# Mutations in a nanobody against a Bacillales receiver domain protein

The target was the cyclic-phosphate processing Receiver domain-containing protein from Bacillales.

Target sequence: MIHLYLDDYRRCPKGFKLARNADECLMALQLEEVDILSLDYDLGPSGVTGRDVVTQMINQGLFPREVYLHTSSMCGKKEMYELLYQHKPEYMILHNGPMPAKVAERIAEEYEGV

Starting nanobody, numbered sequentially: QVQLVESGGALVQPGGSLRLSCAASGFTVSTYAMSWYRQAPGKEREWVAAIAARGDRTSYEDSVKGRFTISRDDARNTVYLQMNSLKPEDTAVYYCARYEWVGPNLVLYWGQGTQVTVSS

Predicted structure:
Amino acid sequence: MIHLYLDDYRRCPKGFKLARNADECLMALQLEEVDILSLDYDLGPSGVTGRDVVTQMINQGLFPREVYLHTSSMCGKKEMYELLYQHKPEYMILHNGPMPAKVAERIAEEYEGV
Amino acid sequence: QVQLVESGGALVQPGGSLRLSCAASGFTVSTYAMSWYRQAPGKEREWVAAIAARGDRTSYEDSVKGRFTISRDDARNTVYLQMNSLKPEDTAVYYCARYEWVGPNLVLYWGQGTQVTVSS
Repeated sequence: MIHLYLDDYRRCPKGFKLARNADECLMALQLEEVDILSLDYDLGPSGVTGRDVVTQMINQGLFPREVYLHTSSMCGKKEMYELLYQHKPEYMILHNGPMPAKVAERIAEEYEGV
Repeated sequence: QVQLVESGGALVQPGGSLRLSCAASGFTVSTYAMSWYRQAPGKEREWVAAIAARGDRTSYEDSVKGRFTISRDDARNTVYLQMNSLKPEDTAVYYCARYEWVGPNLVLYWGQGTQVTVSS
């Protein structure tokens, strides 16, 4: 089981795997069991966004156990949240914002404990 | 040393079938996620199919679903791509890839590729 961080430029939090674009994120979701997924909306100049990733998650039935949204785009966050809320399985925990520092620190400590 | 050797590419007519092989050495194919990519002339390399490291979970690009099947033979340490109902749009060099997480980063290791040509 892995933790997955979708971002095209930010530093990946310790204990997370980095997906730098939509294709990498979807591939990881298809091939791995994902615990925490933290999504960004803006993924660079291609025009592909985190919303496109959410759409494919829904279409393919690819849901992690827990989702955070770490984007600074208020409109993008709203779009991703609403789509996920409407279509997510009962087991998936959905947050309308970024990981709290306490959660990130816990994951970093668990990773270092290896 | 890690090696991936693709084979089975050929010239076929539309509607035909091919099976591609990816023979691996230096690692056990069942311990890594494996995939097929393809690159048509003048285009970027694109993902086609993948098989998970453990179990038999597979995934496919939309245009090949129902026509292509990825599989693994652990005894032969080989990954296959069965391609049915081939179309001219499937013409490409097909590459086998091994996925590896290096720290946080996803790194792909490639074979040399095998040419598939679908033409009437």

None of these binders was made or assayed, so all structures and effects on binding are predictions.

## Design 1: P104N and N105W

Two CDR3 residues were mutated in the starting nanobody, which served as the first reference, or best design so far. P104 had packed against target C12 and shared a backbone hydrogen bond with target L18, which N105 only grazed.

Against the reference, the double mutant lost on predicted affinity and was dropped. It could not be placed reliably on the target, so no contacts explained the loss.

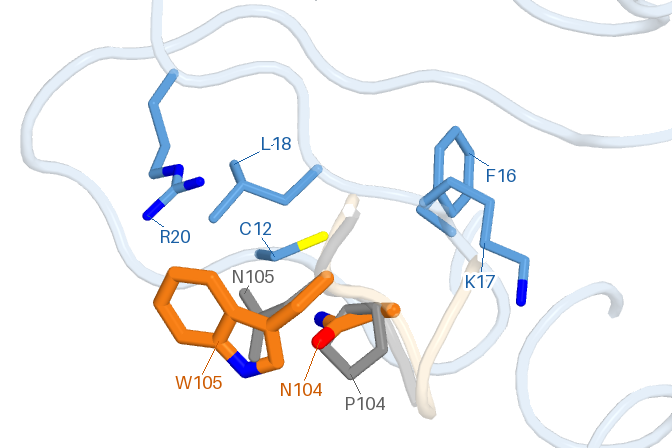
P104N and N105W near target C12, L18 and R20, with old side chains in gray, new ones in orange and target residues in blue. Here and below, any dashes link polar atoms that lie close in one sampled model; only those that persist from model to model count as bonds in the text.

## Design 2: Y99H

Histidine replaced Y99, a CDR3 residue that had rested on M27 and L31 of a target helix.

Introduced into the reference, Y99H produced a gain in predicted binding and was kept. H99 touched only M27. The smaller ring may have fitted more easily against the helix, although the contacts alone did not explain the gain.

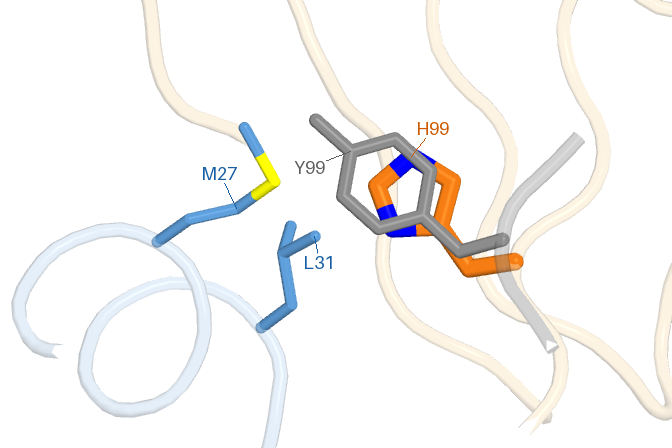
Y99H beside target M27 and L31.

## Design 3: P104D

Aspartate replaced the CDR3 proline that touched target C12 and bonded to the backbone of target L18.

P104D seemed to diminish modelled affinity and was discarded. D104 preserved both contacts, so the cost may have come from the added charge or from losing the proline's restraint on the loop.

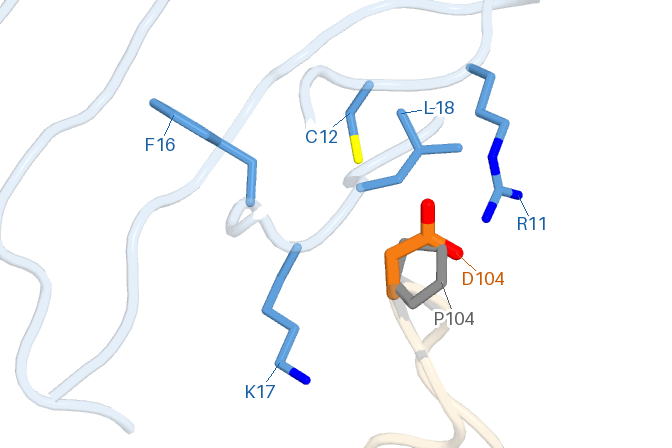
P104D with target R11, C12, F16, K17 and L18.

## Design 4: R57A

R57 in CDR2, which had hydrogen-bonded to the backbone of target E32, was shortened to alanine.

The R57A variant lost to the reference on predicted affinity. A57 merely brushed target Q30. A methyl group has neither arginine's reach nor its hydrogen-bond donors, which probably accounted for the loss.

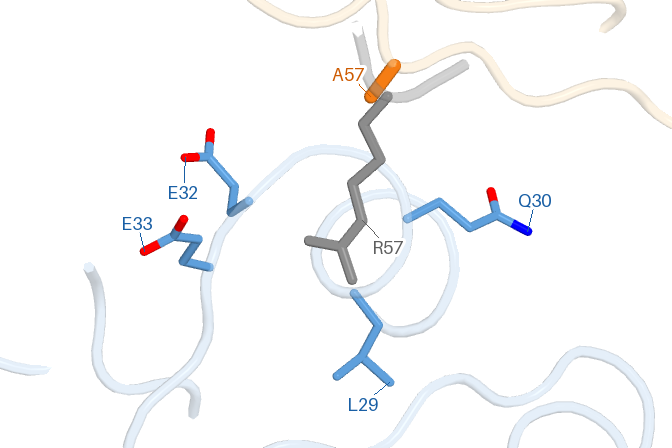
R57A with target L29, Q30, E32 and E33.

## Design 5: P104W

Tryptophan took the place of P104, which lay against target C12 and paired with the backbone of target L18.

In the reference, P104W produced a large loss in predicted binding and was rejected. No dependable binding geometry emerged. The bulky indole may have been too large for a loop running so close to the target's backbone.

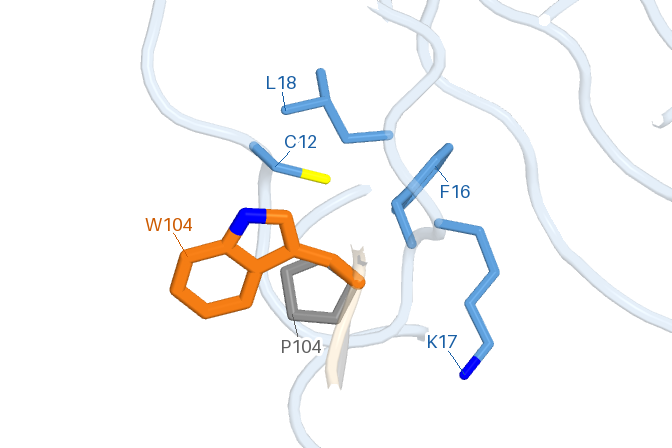
P104W near target C12, F16, K17 and L18.

## Design 6: G103R

G103 in CDR3, whose backbone had hydrogen-bonded to target K17, became arginine.

The mutation appeared to diminish computed affinity and was not kept. R103 reached target Y111, but the bond to K17 disappeared. New contacts from binder R57 to target Q30 and from binder P104 to target L18 did not compensate. Glycine probably allowed a loop shape that a large side chain disfavored.

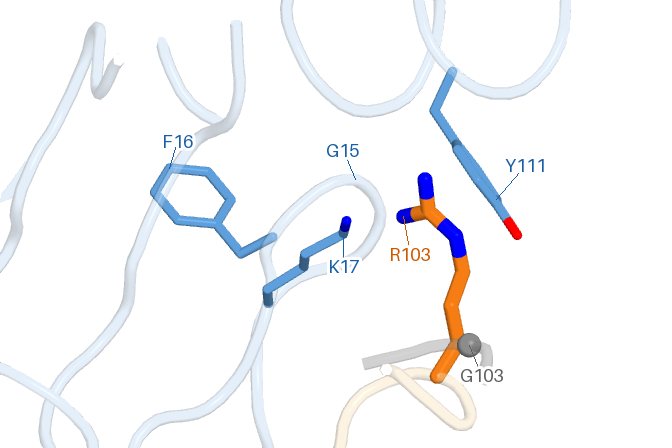
G103R with target G15, F16, K17 and Y111.

## Design 7: N105R

Arginine replaced N105, a CDR3 residue that in this reference hydrogen-bonded to target R20.

The N105R variant won on predicted affinity and became the reference. R105 had no persistent target contact in this model, while binder R57 gained a hydrogen bond to the backbone of target Q30. The contacts at the mutated site did not explain the improvement.

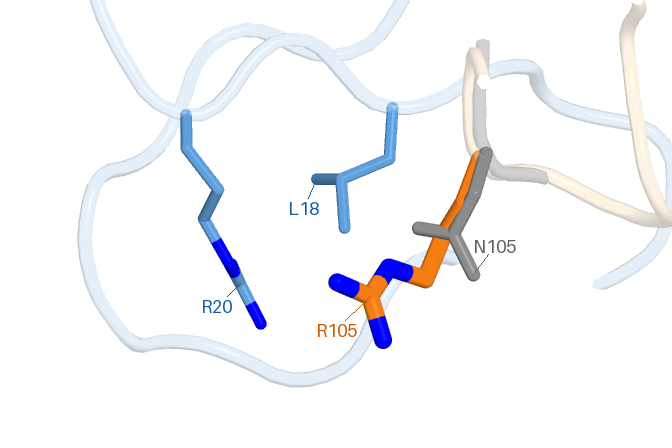
N105R near target L18 and R20.

## Design 8: P104V

Valine was substituted for P104, whose contact was now the backbone hydrogen bond with target L18.

Introduced into the reference, P104V produced a loss in modelled binding and was set aside. V104 kept the bond and packed against target K17 and L18. Binder H99, L106 and L108 gained contacts on the target helix, but binder W47, A52 and R57 lost theirs with target M27, L31 and L29, respectively. The local packing may have come at the expense of the fit elsewhere.

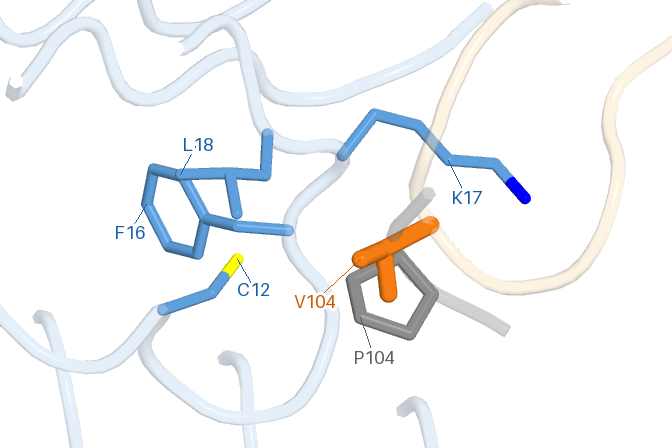
P104V with target C12, F16, K17 and L18.

## Design 9: A33G and A52N

Two binder alanines near target L31 were mutated together. A33 in CDR1 had grazed that leucine, and A52 in CDR2 had packed against it.

The pair seemed to enhance predicted affinity, and both were carried forward. G33 and N52 met L31 much as the alanines had. Binder H99 gained contact with L31 and binder L106 with target M27, while binder A50 left L31 and R57 lost its bond to target Q30. The nanobody may have settled differently on the helix, but neither mutation could be credited alone.

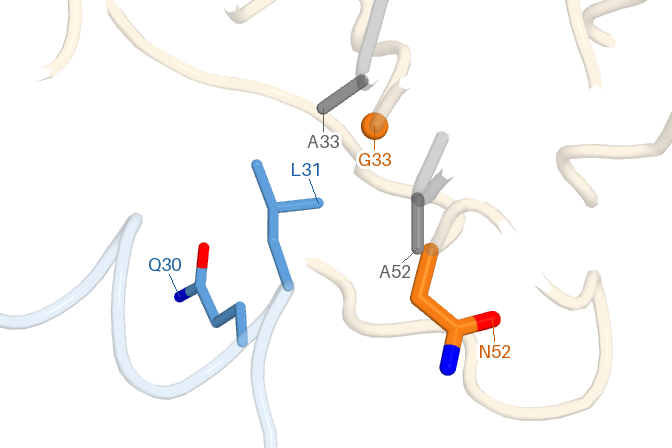
A33G and A52N beside target Q30 and L31.

## Design 10: P104D and R105D

Two adjacent CDR3 residues became aspartates. P104 had bonded to the backbone of target L18. R105, in the updated reference, lay against target L18 and the like-charged R20 and formed a salt bridge with target E24.

Against the reference, this variant lost heavily on predicted affinity. D104 kept the backbone bond and touched target C12, while D105 formed a salt bridge with R20 but left L18 and E24. The new ion pair probably could not replace arginine's contacts, though P104D had also been unfavorable alone.

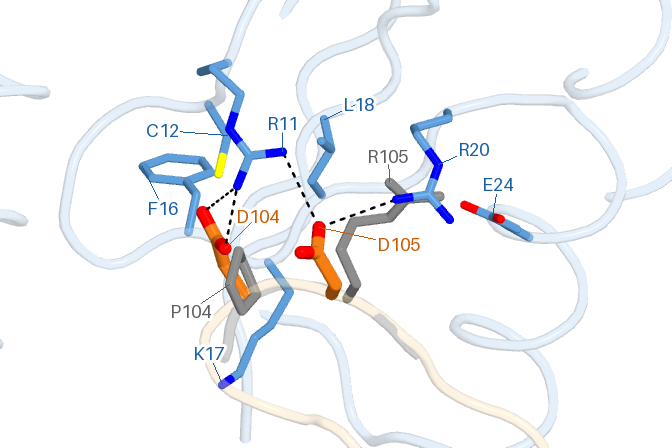
P104D and R105D with target residues including C12, L18, R20 and E24.

## Design 11: R105Y

Tyrosine replaced R105, which had contacted target L18, R20 and E24.

Placed in the reference, R105Y produced a large loss in computed binding and was dropped. Y105 retained only the packing against L18. Removing a positive charge from beside R20 might have helped, so the result suggested that the salt bridge to E24 mattered more. Binder R57, W101 and L106 also lost contacts.

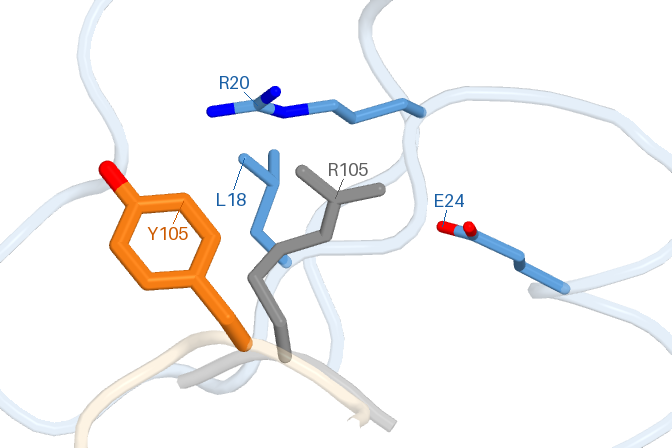
R105Y with target L18, R20 and E24.

## Design 12: S35T and G103L

This design mutated S35 in CDR1, which had lightly touched target M27, and G103, whose backbone bonded to target K17.

Together they seemed to diminish predicted affinity sharply, and neither was kept. T35 grazed target L31, and L103 packed against K17 without the hydrogen bond. The same bond had vanished with G103R, pointing to a need for glycine, although a cost from S35T could not be excluded.

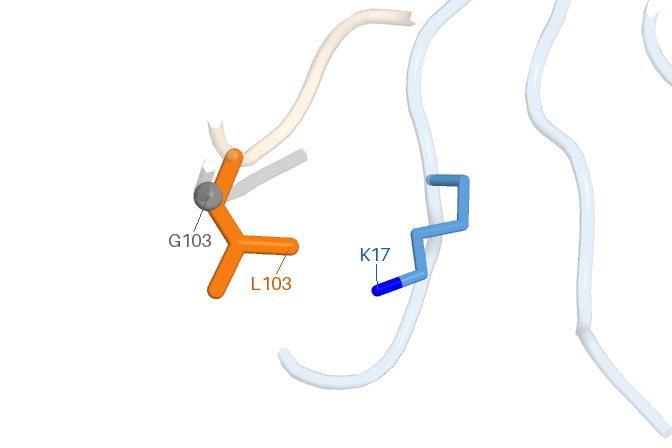
G103L beside target K17.

## Design 13: W101K

Lysine replaced W101 in CDR3. The tryptophan had packed against target I2, K17, A28 and E32, and hydrogen-bonded to E32.

The W101K variant lost to the reference on predicted affinity by a wide margin. Its position on the target was uncertain. Although lysine could in principle pair with E32, a thin, flexible chain probably could not fill the indole's place between the target's strands and helix.

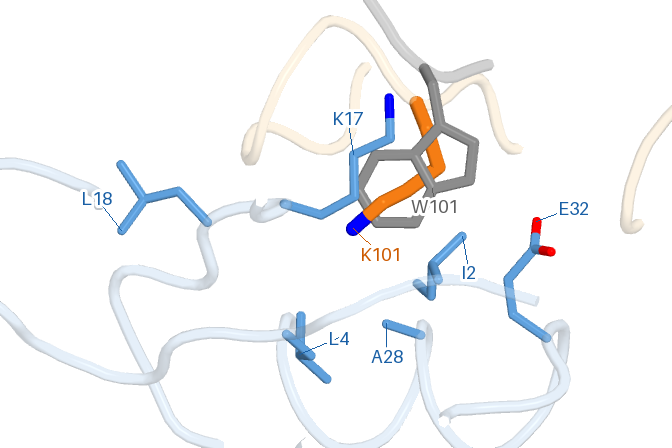
W101K laid onto the earlier design's pose, with target I2, L4, K17, L18, A28 and E32.

## Design 14: W101D

The same tryptophan, seated among target I2, K17, A28 and E32, was changed to aspartate.

Introduced into the reference, W101D produced a large loss in predicted binding and was rejected. D101 made only a backbone hydrogen bond to K17. With both charges faring poorly, the likeliest cause was the loss of the broad aromatic surface.

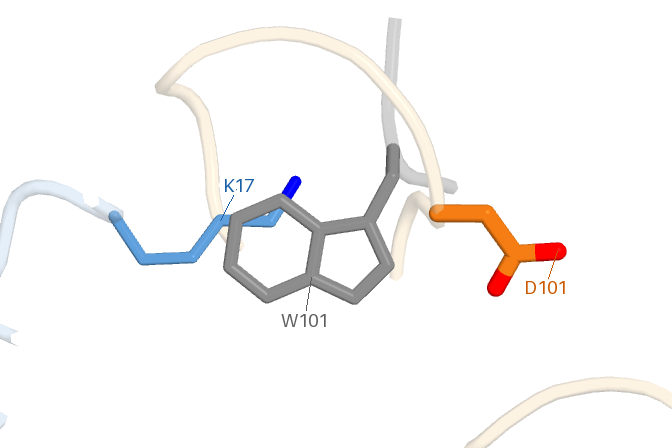
W101D near target K17, with the old binder laid onto the new pose.

## Design 15: A53K and P104V

A53 in CDR2, which had no lasting target contact, became lysine. P104, backbone-bonded to target L18, became valine.

The combination appeared to enhance modelled affinity and became the reference. V104 kept the bond and added packing against L18, binder R57 regained its bond to the backbone of target Q30, and K53 found no stable partner. P104V alone had been unfavorable in an earlier reference, so the difference may have reflected A53K, the intervening A33G and A52N, or both.

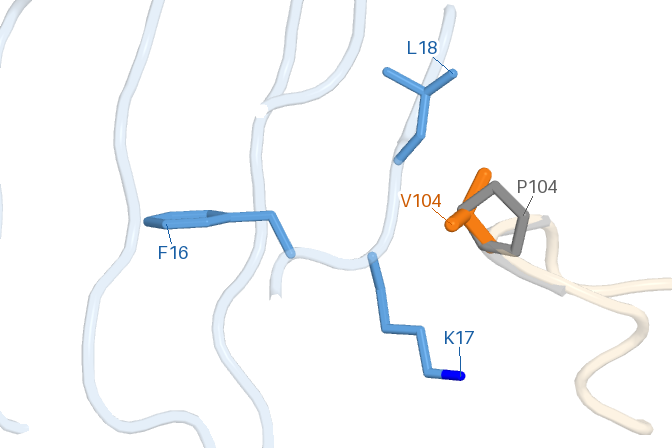
P104V with target F16, K17 and L18.

## Design 16: R57P and L106I

Proline replaced R57, which had hydrogen-bonded to the target backbone at L29, Q30 and E32. Isoleucine replaced L106 in CDR3, which had rested on target M27.

Against the reference, the variant lost heavily on computed affinity. I106 touched target E24, M27 and A28, but P57 held no contact, and binder W47 and S59 came away from target M27 and Q30, respectively. Given R57A, losing arginine's hydrogen bonds was a plausible cause, though the two mutations were not separated.

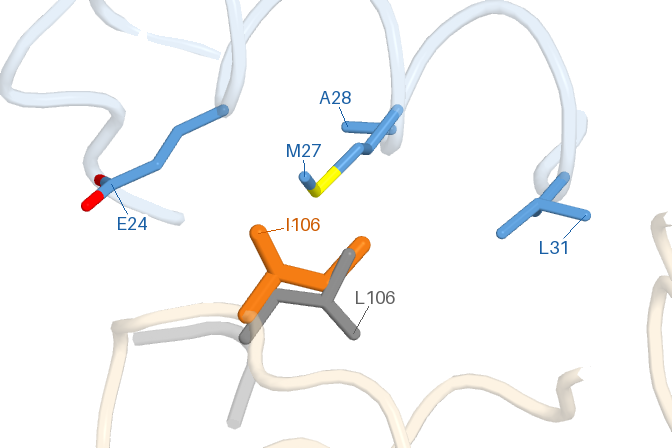
L106I with target E24, M27, A28 and L31.

## Design 17: R54L

R54 in CDR2, which had formed a salt bridge with target E33, was mutated to leucine.

R54L produced essentially no net change in predicted binding, and the reference kept its arginine. L54 made no regular contact, and binder R57 lost its bond to target Q30. The salt bridge to this target loop was probably worth little, as is common for ion pairs open to water.

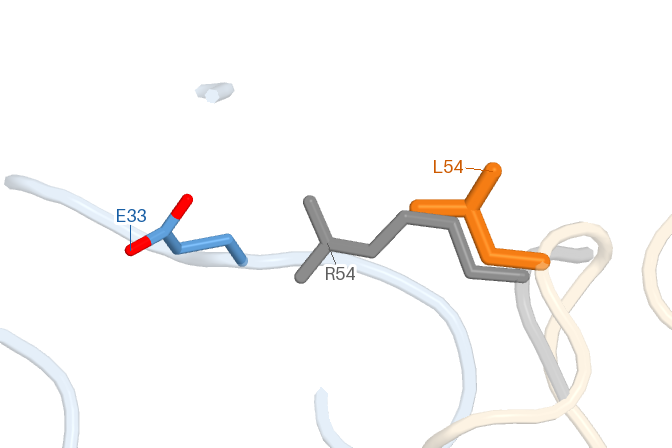
R54L near target E33.

## Design 18: H99I and W101K

Two CDR3 residues were mutated. H99 had lain against target M27 and L31, and W101 against target I2, K17, A28 and E32.

The pair seemed to diminish predicted affinity and was discarded. The nanobody shifted on the target, with I99 adding contact with A28 and K101 forming a salt bridge with E32 but missing I2 and A28. Binder S35 and Y37 gained hydrogen bonds to target Q30, while binder W47, N52 and R54 lost contacts. The new arrangement apparently did not make up for the missing indole.

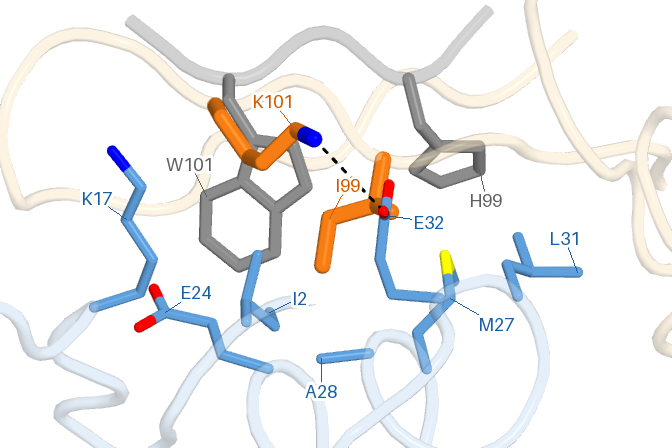
H99I and W101K with target residues including K17, M27, A28, L31 and E32.

## The final design and what the target favored

The best nanobody was design 15, carrying A33G, A52N, A53K, Y99H, P104V and N105R. It was predicted to bind far better than the starting sequence, and its interface was modelled with confidence.

Final sequence: QVQLVESGGALVQPGGSLRLSCAASGFTVSTYGMSWYRQAPGKEREWVAAINKRGDRTSYEDSVKGRFTISRDDARNTVYLQMNSLKPEDTAVYYCARHEWVGVRLVLYWGQGTQVTVSS

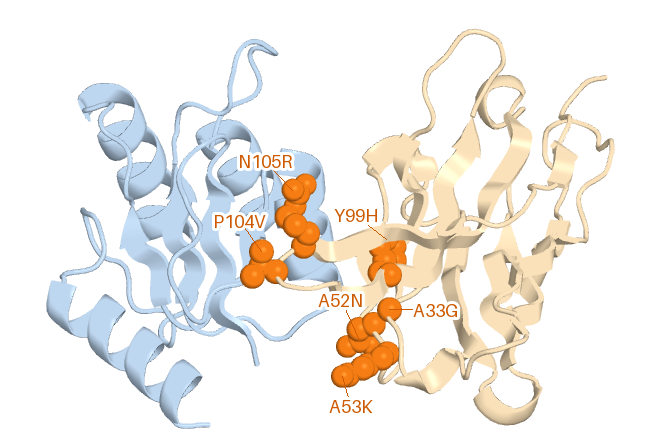
The final complex, with the target in pale blue, the binder in pale orange and side chains that differ from the start as orange spheres.

The predictions favored a CDR3 anchored by tryptophan at 101, covering target I2, K17 and A28 and hydrogen-bonding to target E32. They also favored backbone bonds to the target strand at K17 and L18, made by glycine at 103 and a compact nonpolar residue at 104: proline or, in the final context, valine. Arginine did best at 105, plausibly because it could lie along target L18 and reach target E24.

On the target helix, M27 and L31 were covered by binder Y37, W47, N52, H99 and L106, with histidine preferred to tyrosine at 99. Position 57 called for arginine, a long hydrogen-bond donor able to reach the target backbone at the helix end. The salt bridge from binder R54 appeared dispensable.

The predictions argued against charged replacements at 101, large side chains at 103, aspartate or tryptophan at 104, and removing the arginines at 57 or 105. Extra contacts elsewhere did not rescue designs that gave up these features.